Designing a minibinder against thioredoxin 2

A tyrosine on a strand of the target gave this site its character, offering both a ring to pack against and a hydroxyl for hydrogen bonds. The target was thioredoxin 2 from Enterobacterales, and the binder was a helical minibinder of 64 residues. Nothing here was measured: every structure and every outcome was computed.

Target sequence: MLAQAVVDINETNLHQTLEQSMSIPVLFYFWSERSQHCLQLTPVLDKLAAEYAGQFILAKVDCDAEQMIASQFGLRSIPTVYLFKDGQPVDGFQGPQPEEAIRDLLQRFLPKEEDLKLAQAQELLAAGNAAEALPLLKDAWQSSQQRSDIGLTLAETQIALSRSEDAEAGAGDHPVAGSRYALSRPGGAD

Starting binder sequence: MSDELEQMINILLILAEARGVEITREELEELAFRRIRERGFDPDDERDVFRLIRELFHEIFVGR

Co-folded model of the target and the binder:
Amino acid sequence: MLAQAVVDINETNLHQTLEQSMSIPVLFYFWSERSQHCLQLTPVLDKLAAEYAGQFILAKVDCDAEQMIASQFGLRSIPTVYLFKDGQPVDGFQGPQPEEAIRDLLQRFLPKEEDLKLAQAQELLAAGNAAEALPLLKDAWQSSQQRSDIGLTLAETQIALSRSEDAEAGAGDHPVAGSRYALSRPGGAD
Amino acid sequence: MSDELEQMINILLILAEARGVEITREELEELAFRRIRERGFDPDDERDVFRLIRELFHEIFVGR
């Protein structure tokens, strides 16, 4: 299920879209049909929004139609782009930018693969599917250089599987002192 | 005040309105200049302005 990748901003959805950036990054694009730079930038942003569908929302503000919104932001030039993450602006640019620069900006702030795996594993755990969550957590933990929040979830998953007889039978690891859990650093191993 | 800082203050006012947090522009500017002094931020440096805004966001909105 994909969230809508592109949204046209008006006064009825501006605040909702800003609030959505608490959950998914939102790239605000302030544009005008009268700007030659926007004629070139819009197709690039549309392409990236489609390519990264589900990872960020492209929020387009037509500055000719939404003059009050443009005024509130105090824009001094068009195009202007601001990336919102966790409810706050984290980066942006004014004027034209090559596609590569926009990709670099997105890649610095979009969810990493290990974050997506952690979220998927947490959904599986909530559904009672600890066995299916385990490989995702092991992969995410390794690829994140043993990030502690992933390690804690991995440890919780291993404990849940250990309380199931299937966990004791299904682990490929040999426990020391009766544990079948993958070793991790403090707070995540047991 | 730099153009980047002024634009980011505008954004913080919009976020405060969206979250129902009452804060004036003068209060935000006061917080911003205090933080710039404390942290040694350069208000003409785009990276420092974004860092400043992230710290102000946490100070103003966390726990609201």
């Amino acid at each position: 299920m994909l969230a809508q990748a592109v949204v046209d901003i008006n006064e009825t959805n501006l605040h909702q879209t800003l609030e959505q950036s608490m959950s998914i990054p939102v790239l605000f694009y302030f544009w005008s049909e009268r700007s030659q730079h926007c004629l070139q930038l819009t197709p690039v942003l549309d392409k990236l929004a489609a390519e990264y569908a589900g990872q960020f929302i492209l929020a387009k503000v037509d500055c000719d139609a939404e003059q009050m919104i443009a005024s509130q932001f105090g824009l001094r030039s068009i195009p202007t782009v601001y990336l919102f993450k966790d409810g706050q602006p984290v980066d942006g640019f004014q004027g034209p930018q090559p596609e590569e620069a926009i990709r670099d900006l997105l890649q610095r702030f979009l969810p990493k693969e290990e974050d997506l795996k952690l979220a998927q594993a947490q959904e599986l755990l909530a559904a009672g599917n600890a066995a299916e969550a385990l490989p995702l957590l092991k992969d995410a933990w390794q690829s994140s250089q043993q990030r502690s929040d992933i390690g804690l979830t991995l440890a919780e998953t291993q404990i849940a599987l250990s309380r199931s007889e299937d966990a004791e039978a299904g682990a490929g690891d040999h426990p020391v002192a009766g544990s079948r859990y993958a070793l991790s650093r403090p707070g995540g191993a047991d | 005040m730099s153009d980047e800082l002024e634009q980011m203050i505008n954004i913080l006012l919009i976020l405060a309105e969206a979250r129902g947090v009452e804060i004036t522009r003068e209060e935000l500017e006061e917080l911003a200049f205090r933080r710039i002094r404390e942290r040694g931020f350069d208000p003409d440096d785009e990276r420092d302005v974004f860092r400043l805004i992230r710290e102000l966001f946490h100070e103003i909105f966390v726990g609201r």

That tyrosine, Y82, formed a largely nonpolar surface with the target's F73, F84 and P89. In the starting model, binder helix 1 lay across it, reaching from the target's R76 at one end to its H15 at the other, while helix 3 covered target residues G87 to D91. Each step applied edits to the working design, meaning the best design so far.

Step 1. The D3Y and F50L mutant looked, in prediction, much worse than the starting design. Binder D3 had formed a salt bridge with target R76, and binder F50 had rested on the target's P89, V90 and D91. The variant could not be placed reliably, so the lost charge and the lost ring were both only plausible causes. Neither edit was kept.

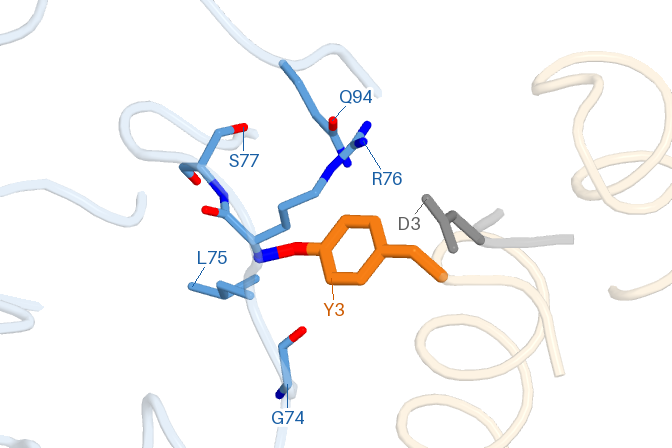
D3Y is shown near target R76 and Q94, with the old side chain in gray, the new one in orange and target residues in blue. Each close-up shows one of several predicted models, with close polar atoms joined by dashes; the text counts only contacts that most of the models share.

Step 2. Following L15F and E17I, the target was predicted to be bound far more weakly than by the working design. Binder L15 had fitted against target L18 and F84, and binder E17 against target H15. No dependable bound structure emerged, and the pair was dropped. A rigid ring may have crowded position 15, or isoleucine may have been a poor partner for the histidine.

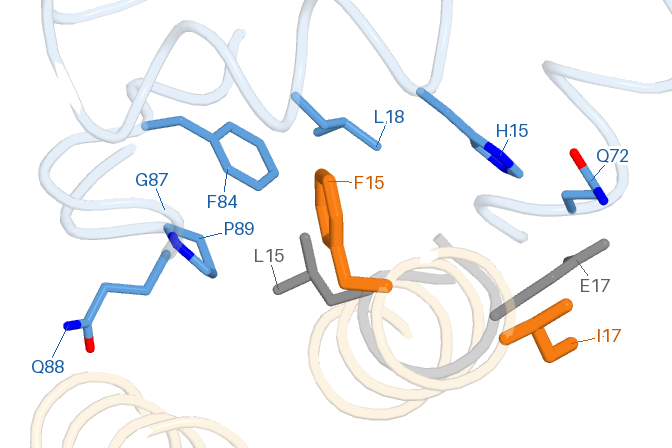
L15F and E17I are overlaid on the earlier design's pose, near target H15, L18 and F84.

Step 3. Under R54Q and F57Y, predicted binding was better. Binder Y57 preserved the ring's packing on target G87 and Q88 and added a hydrogen bond to the backbone of target D86. Binder R19 also gained one, to the backbone of G87. Position 54 only grazed Q88 before and after, so the new hydroxyl offered the readier explanation, although it was not tested alone. Both edits entered the working design.

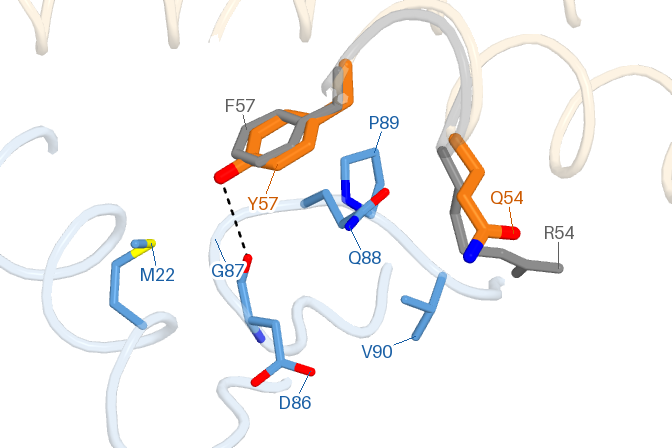
F57Y and R54Q are shown with target D86, G87 and Q88.

Step 4. Introducing Q7S and E27Q gave essentially no shift in predicted binding. Binder Q7 had hydrogen-bonded to target Y82 and the backbone of G74, whereas the shorter serine hardly reached them. Position 27, on helix 2, made no lasting target contact in either form. The contacts did not explain why losing those bonds cost so little, and the working design stayed as it was.

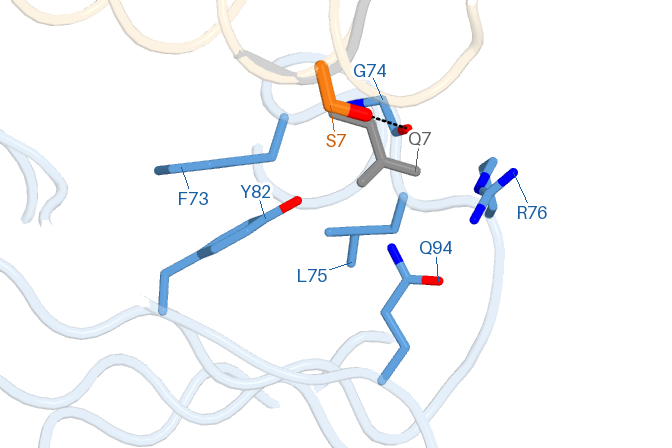
Q7S is shown with target F73, G74 and Y82.

Step 5. Following D3E, Q7S and A18M, the modelled complex was less stable. Binder E3 still lay against target R76 but lacked the salt bridge, and S7 again gave up the glutamine's hydrogen bonds. Binder M18 reached beyond target H15 to L18 and E19, while the binder's L15 and E17 lost their packing. The new contacts apparently did not repay the losses, and the edits were discarded.

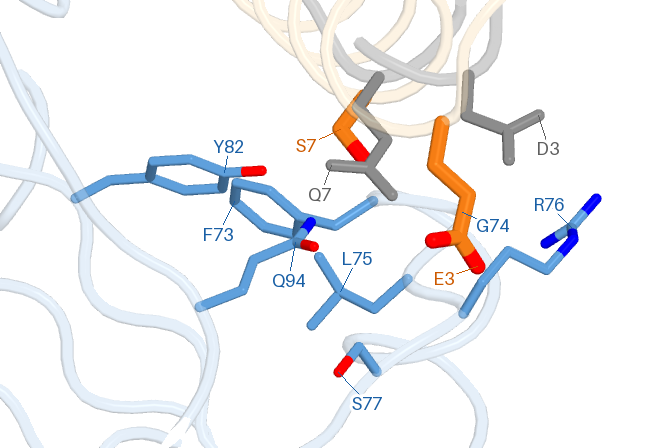
Q7S and D3E are shown with target G74, R76 and Y82.

Step 6. Frankly, the A18M and Q54R mutant looked like a setback for predicted binding. Position 54 still just brushed target Q88. Methionine again spread over target H15, L18 and E19, and again binder L15 left target L18 and F84 while binder E17 left H15. The repetition suggested that, in this setting, methionine gained contacts at its neighbours' expense. The pair was not kept.

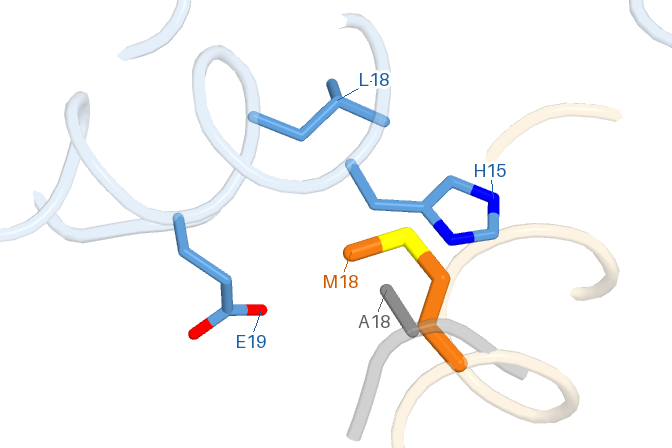
A18M is shown with target H15, L18 and E19.

Step 7. Following F50M and Q54F, the target was expected to be held far less well than by the working design. The edits replaced the binder's flat ring over target P89, V90 and D91 with a flexible chain, and put a new ring near the polar target Q88. Without a trustworthy pose, either could have been responsible, and both were dropped.

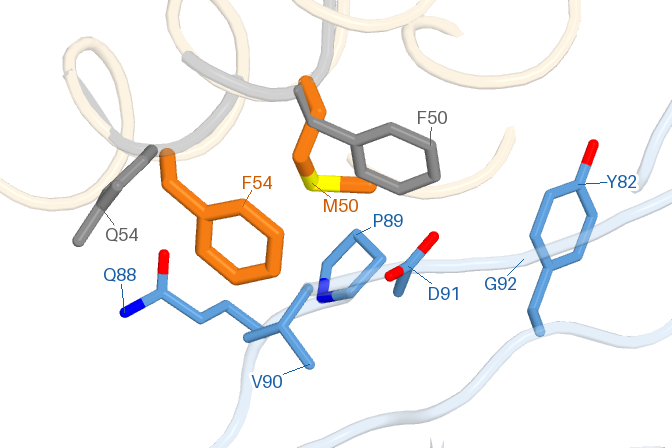
F50M and Q54F are overlaid on the earlier design's pose, near target Q88, P89, V90 and D91.

Step 8. Under E6R and A18R, computed binding was far worse. Binder E6 had been salt-bridged to target R76, so reversing its charge probably turned attraction into repulsion. The second arginine put bulk and charge where a small alanine had met target H15. The variant had no reliable placement to confirm either reading, and it was set aside.

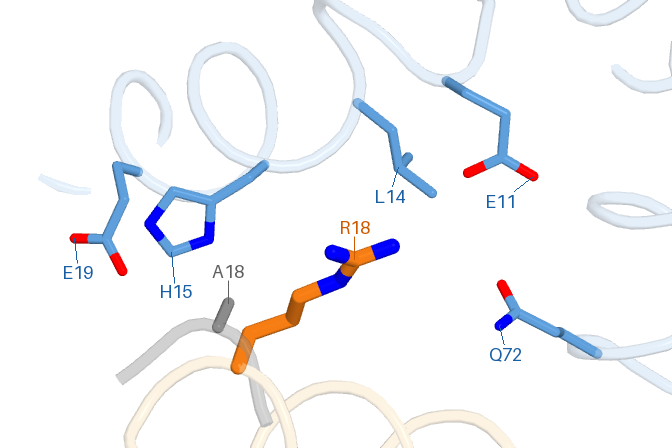
A18R is shown with target H15 and E19.

Step 9. Introducing N10T, A18L and Y57L brought a steep decline in predicted binding. Binder N10 had packed against target F73 and A18 against target H15, while Y57 had engaged the target from D86 to Q88. The new contacts were uncertain. Leucine at 57 offered neither ring nor hydroxyl, and threonine generally suits helices poorly, but no single cause could be assigned. None of the edits was retained.

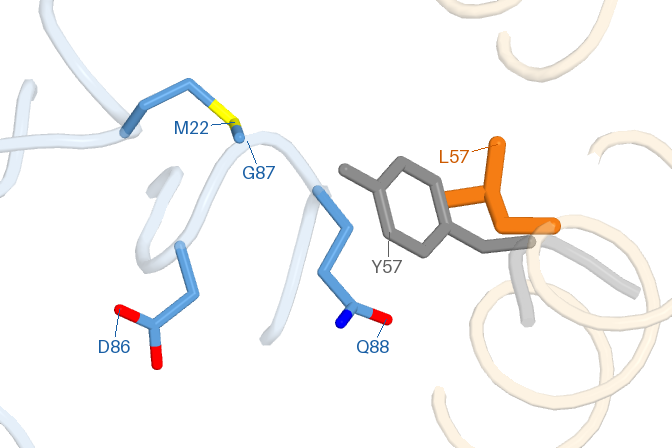
Y57L is overlaid on the earlier design's pose, near target D86, G87 and Q88.

Step 10. Following L15Q, R19L and F50M, the complex was predicted to be far less stable. Binder L15, which had touched target L18 and F84, became polar. Leucine could not reproduce binder R19's salt bridge to target E19 or its hydrogen bond to G87, and position 50 again lost its ring. Any of these might explain why no clear pose formed, and all were rejected.

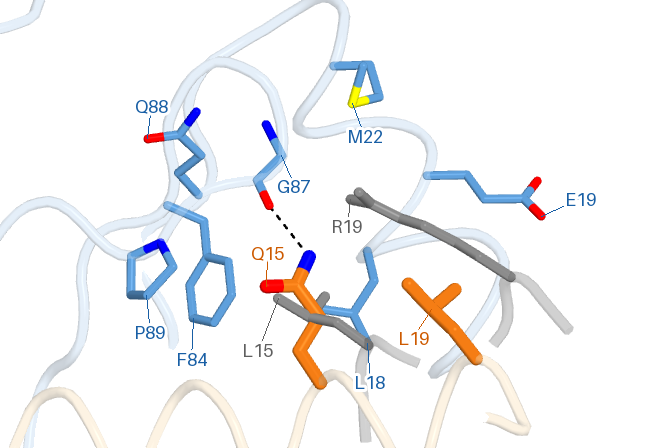
L15Q and R19L are shown with target L18, E19, F84 and G87.

Step 11. The N10E and R19Y mutant looked like a long slide backward in predicted affinity. It placed a charge where binder N10 had met the ring of target F73, and removed the positive partner of target E19. Both were reasonable suspects, but the binder's position was too uncertain to say more. The working design was unchanged.

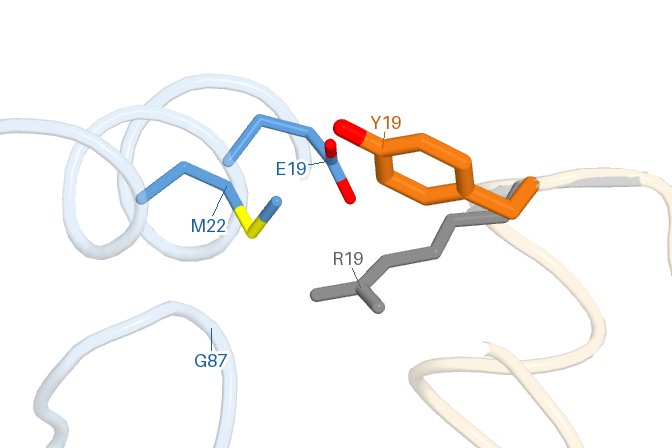
R19Y is overlaid on the earlier design's pose, near target E19, M22 and G87.

Step 12. Following A18I and Q54R, the target was predicted to be bound much more poorly than by the working design. Isoleucine touched target H15, L18 and E19, binder L15 and E17 lost their packing, and R54 skimmed target Q88 and V90. These contacts closely resembled those of step 6 and did not explain the larger penalty. Isoleucine's branch near the backbone may have fitted less easily than methionine's flexible chain. The pair was dropped.

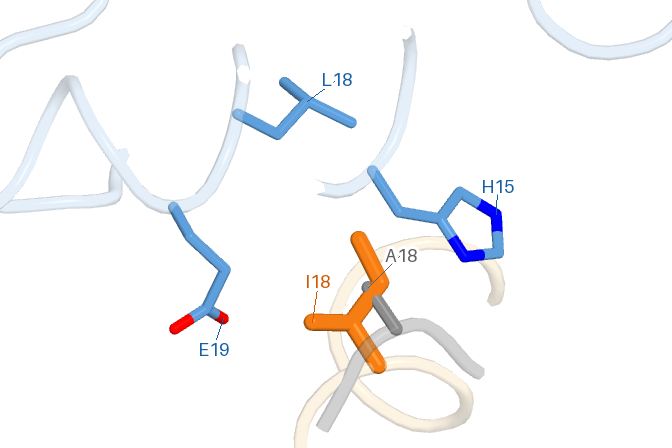
A18I is shown with target H15, L18 and E19.

Step 13. Under E4L and Q7S, modelled binding was better. This time binder S7 hydrogen-bonded to target Y82, although the bond to G74 went, as did binder L15's contact with target F84 and binder E17's with H15. Position 4 had no persistent target contact before or after, so the contacts left the gain unexplained. Comparison with step 4 pointed toward leucine, perhaps acting through the helix itself. Both edits were carried forward.

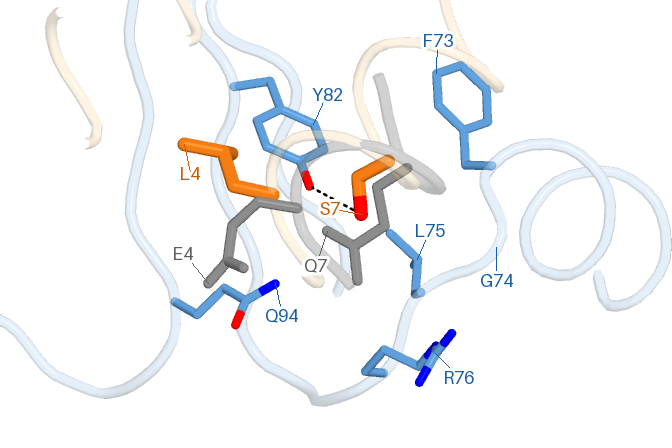
Q7S and E4L are shown with target G74, Y82 and Q94.

Step 14. Introducing A18K and Y57D produced a large fall in expected binding. Binder A18 had sat against target H15, and Y57 against target G87 and Q88, but the variant had no convincing pose. Aspartate removed the ring and may have been repelled by target D86, while lysine may have suited H15 poorly. Neither was kept.

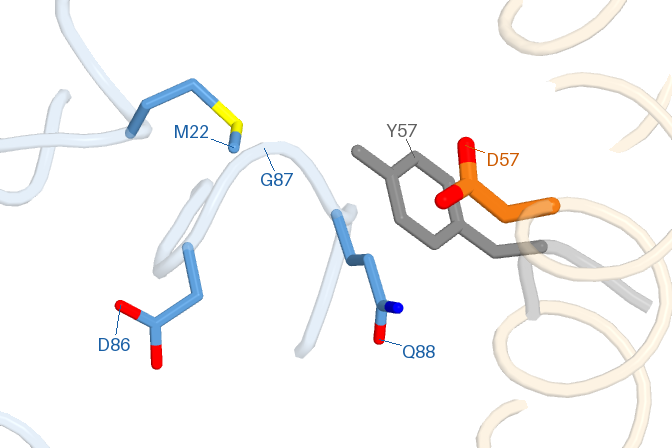
Y57D is shown with target D86, G87 and Q88.

Step 15. Following I14D, L15K and Q54N, the computed complex was far less stable. Binder I14 had covered target Q72 and F73, and L15 had met target L18, whereas Q54 had been marginal. Charging two nonpolar contact positions was the likely problem, since burying a charge strips away its water. No reliable structure was available to check this, and the edits were discarded.

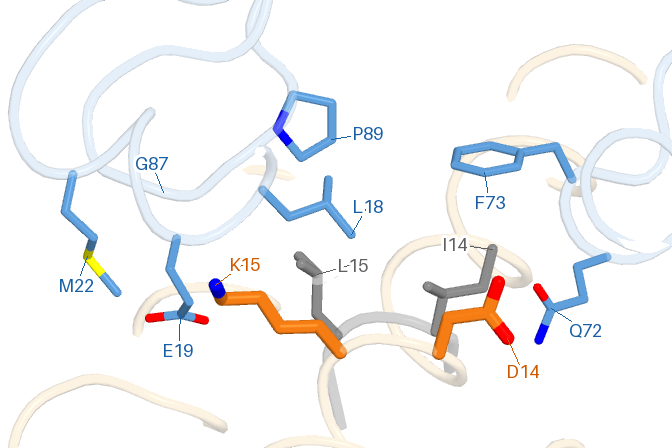
L15K and I14D are overlaid on the earlier design's pose, near target L18, Q72 and F73.

Step 16. The N10S, A18M and Q54R mutant looked like an improvement in predicted binding. Binder S10 stayed against target F73 but lost the asparagine's hydrogen bond to its backbone. Binder S7 now bonded to that backbone, and both L4 and S7 packed against target Y82. M18 covered target H15, L18 and E19, and R54 remained peripheral. The gain came despite losing the salt bridges of binder D3 and R19 and the contact of L15 with target L18. Since A18M and Q54R had fared worse in step 6, S10, the inherited L4 and S7, or their combination probably let the helix settle differently. All three edits joined the working design.

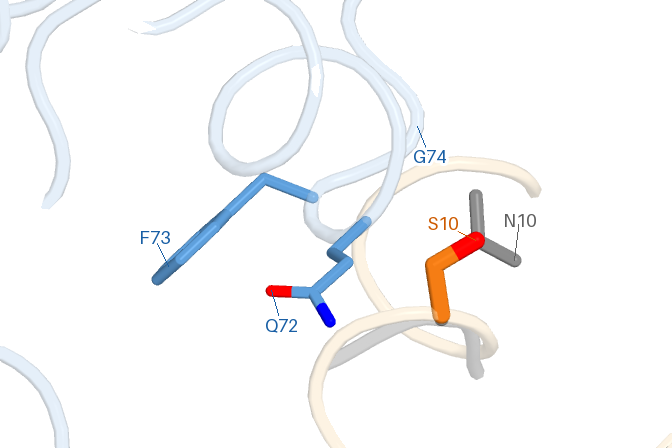
N10S is shown with target Q72, F73 and G74.

Step 17. Following F50I and Y57W, the target was expected to be bound far less tightly than by the working design. Binder F50 had lain along target P89 to G92, and Y57 on target G87 and Q88. Isoleucine may have covered the strand poorly, or tryptophan may have been too large. The bound arrangement was unresolved, and the pair was rejected.

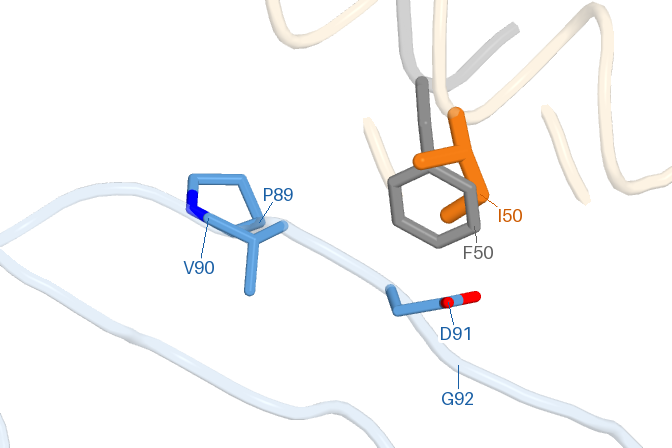
F50I is shown with target P89, V90, D91 and G92.

Step 18. Under E6D, M8S and M18H, predicted binding was far worse. The shorter binder D6 lost the salt bridge to target R76. S8 exchanged packing on target Y82 and P89 for hydrogen bonding to Y82, and H18 kept target H15 and bonded to E19 but left L18. Binder L4 and S7 stopped packing on Y82, and S7 lost its bond to target F73. New contacts from binder L4 to target Q94, and from binder E46 to target F93 and Q94, apparently did not compensate. The edits were dropped.

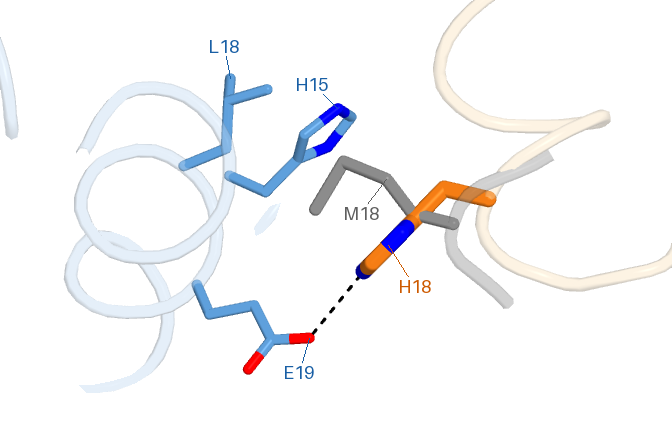
M18H is shown with target H15, L18 and E19.

The best design overall came from step 16 and was predicted to bind far better than the start, with a confidently modelled interface. It carried E4L, Q7S, N10S, A18M and F57Y, position 54 having returned to arginine.

Final binder sequence: MSDLLESMISILLILAEMRGVEITREELEELAFRRIRERGFDPDDERDVFRLIRELYHEIFVGR

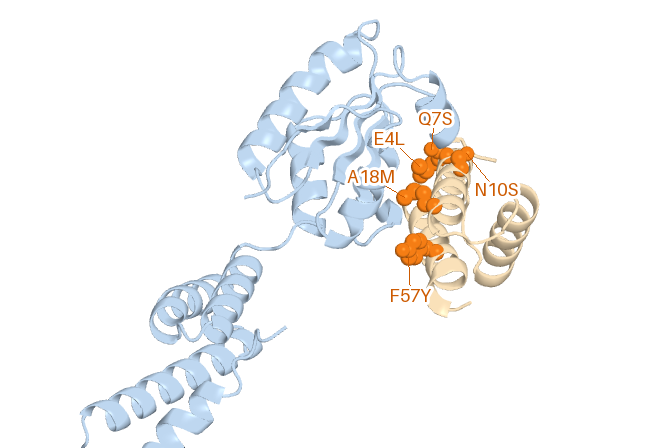
The whole final complex is shown with the target in pale blue, the binder in pale orange and the side chains that differ from the start as orange spheres.

The predictions favored a nonpolar face on binder helix 1, with M8, I11 and I14 covering the target's F73, Y82, F84 and P89, although I11 was never varied. Beside that face they favored L4 together with small serines at 7 and 10, against target Y82 and F73. Methionine at binder position 18 was part of a gain only in that company, and every other replacement there belonged to a much poorer variant. At the edges, the favored design kept a glutamate at 6, long enough to reach target R76, and an arginine at 19, bonded to the backbone of target G87. On helix 3, it used the aromatic rings of F50 and Y57 to cover the target from G87 to G92.

The predictions disfavored shortening or reversing binder E6, putting polar or charged residues at 8, 14 or 15, replacing R19 or F50, and exchanging Y57 for leucine, aspartate or tryptophan. Each of those warnings came from combined edits, so they applied more firmly to the combinations than to any single residue.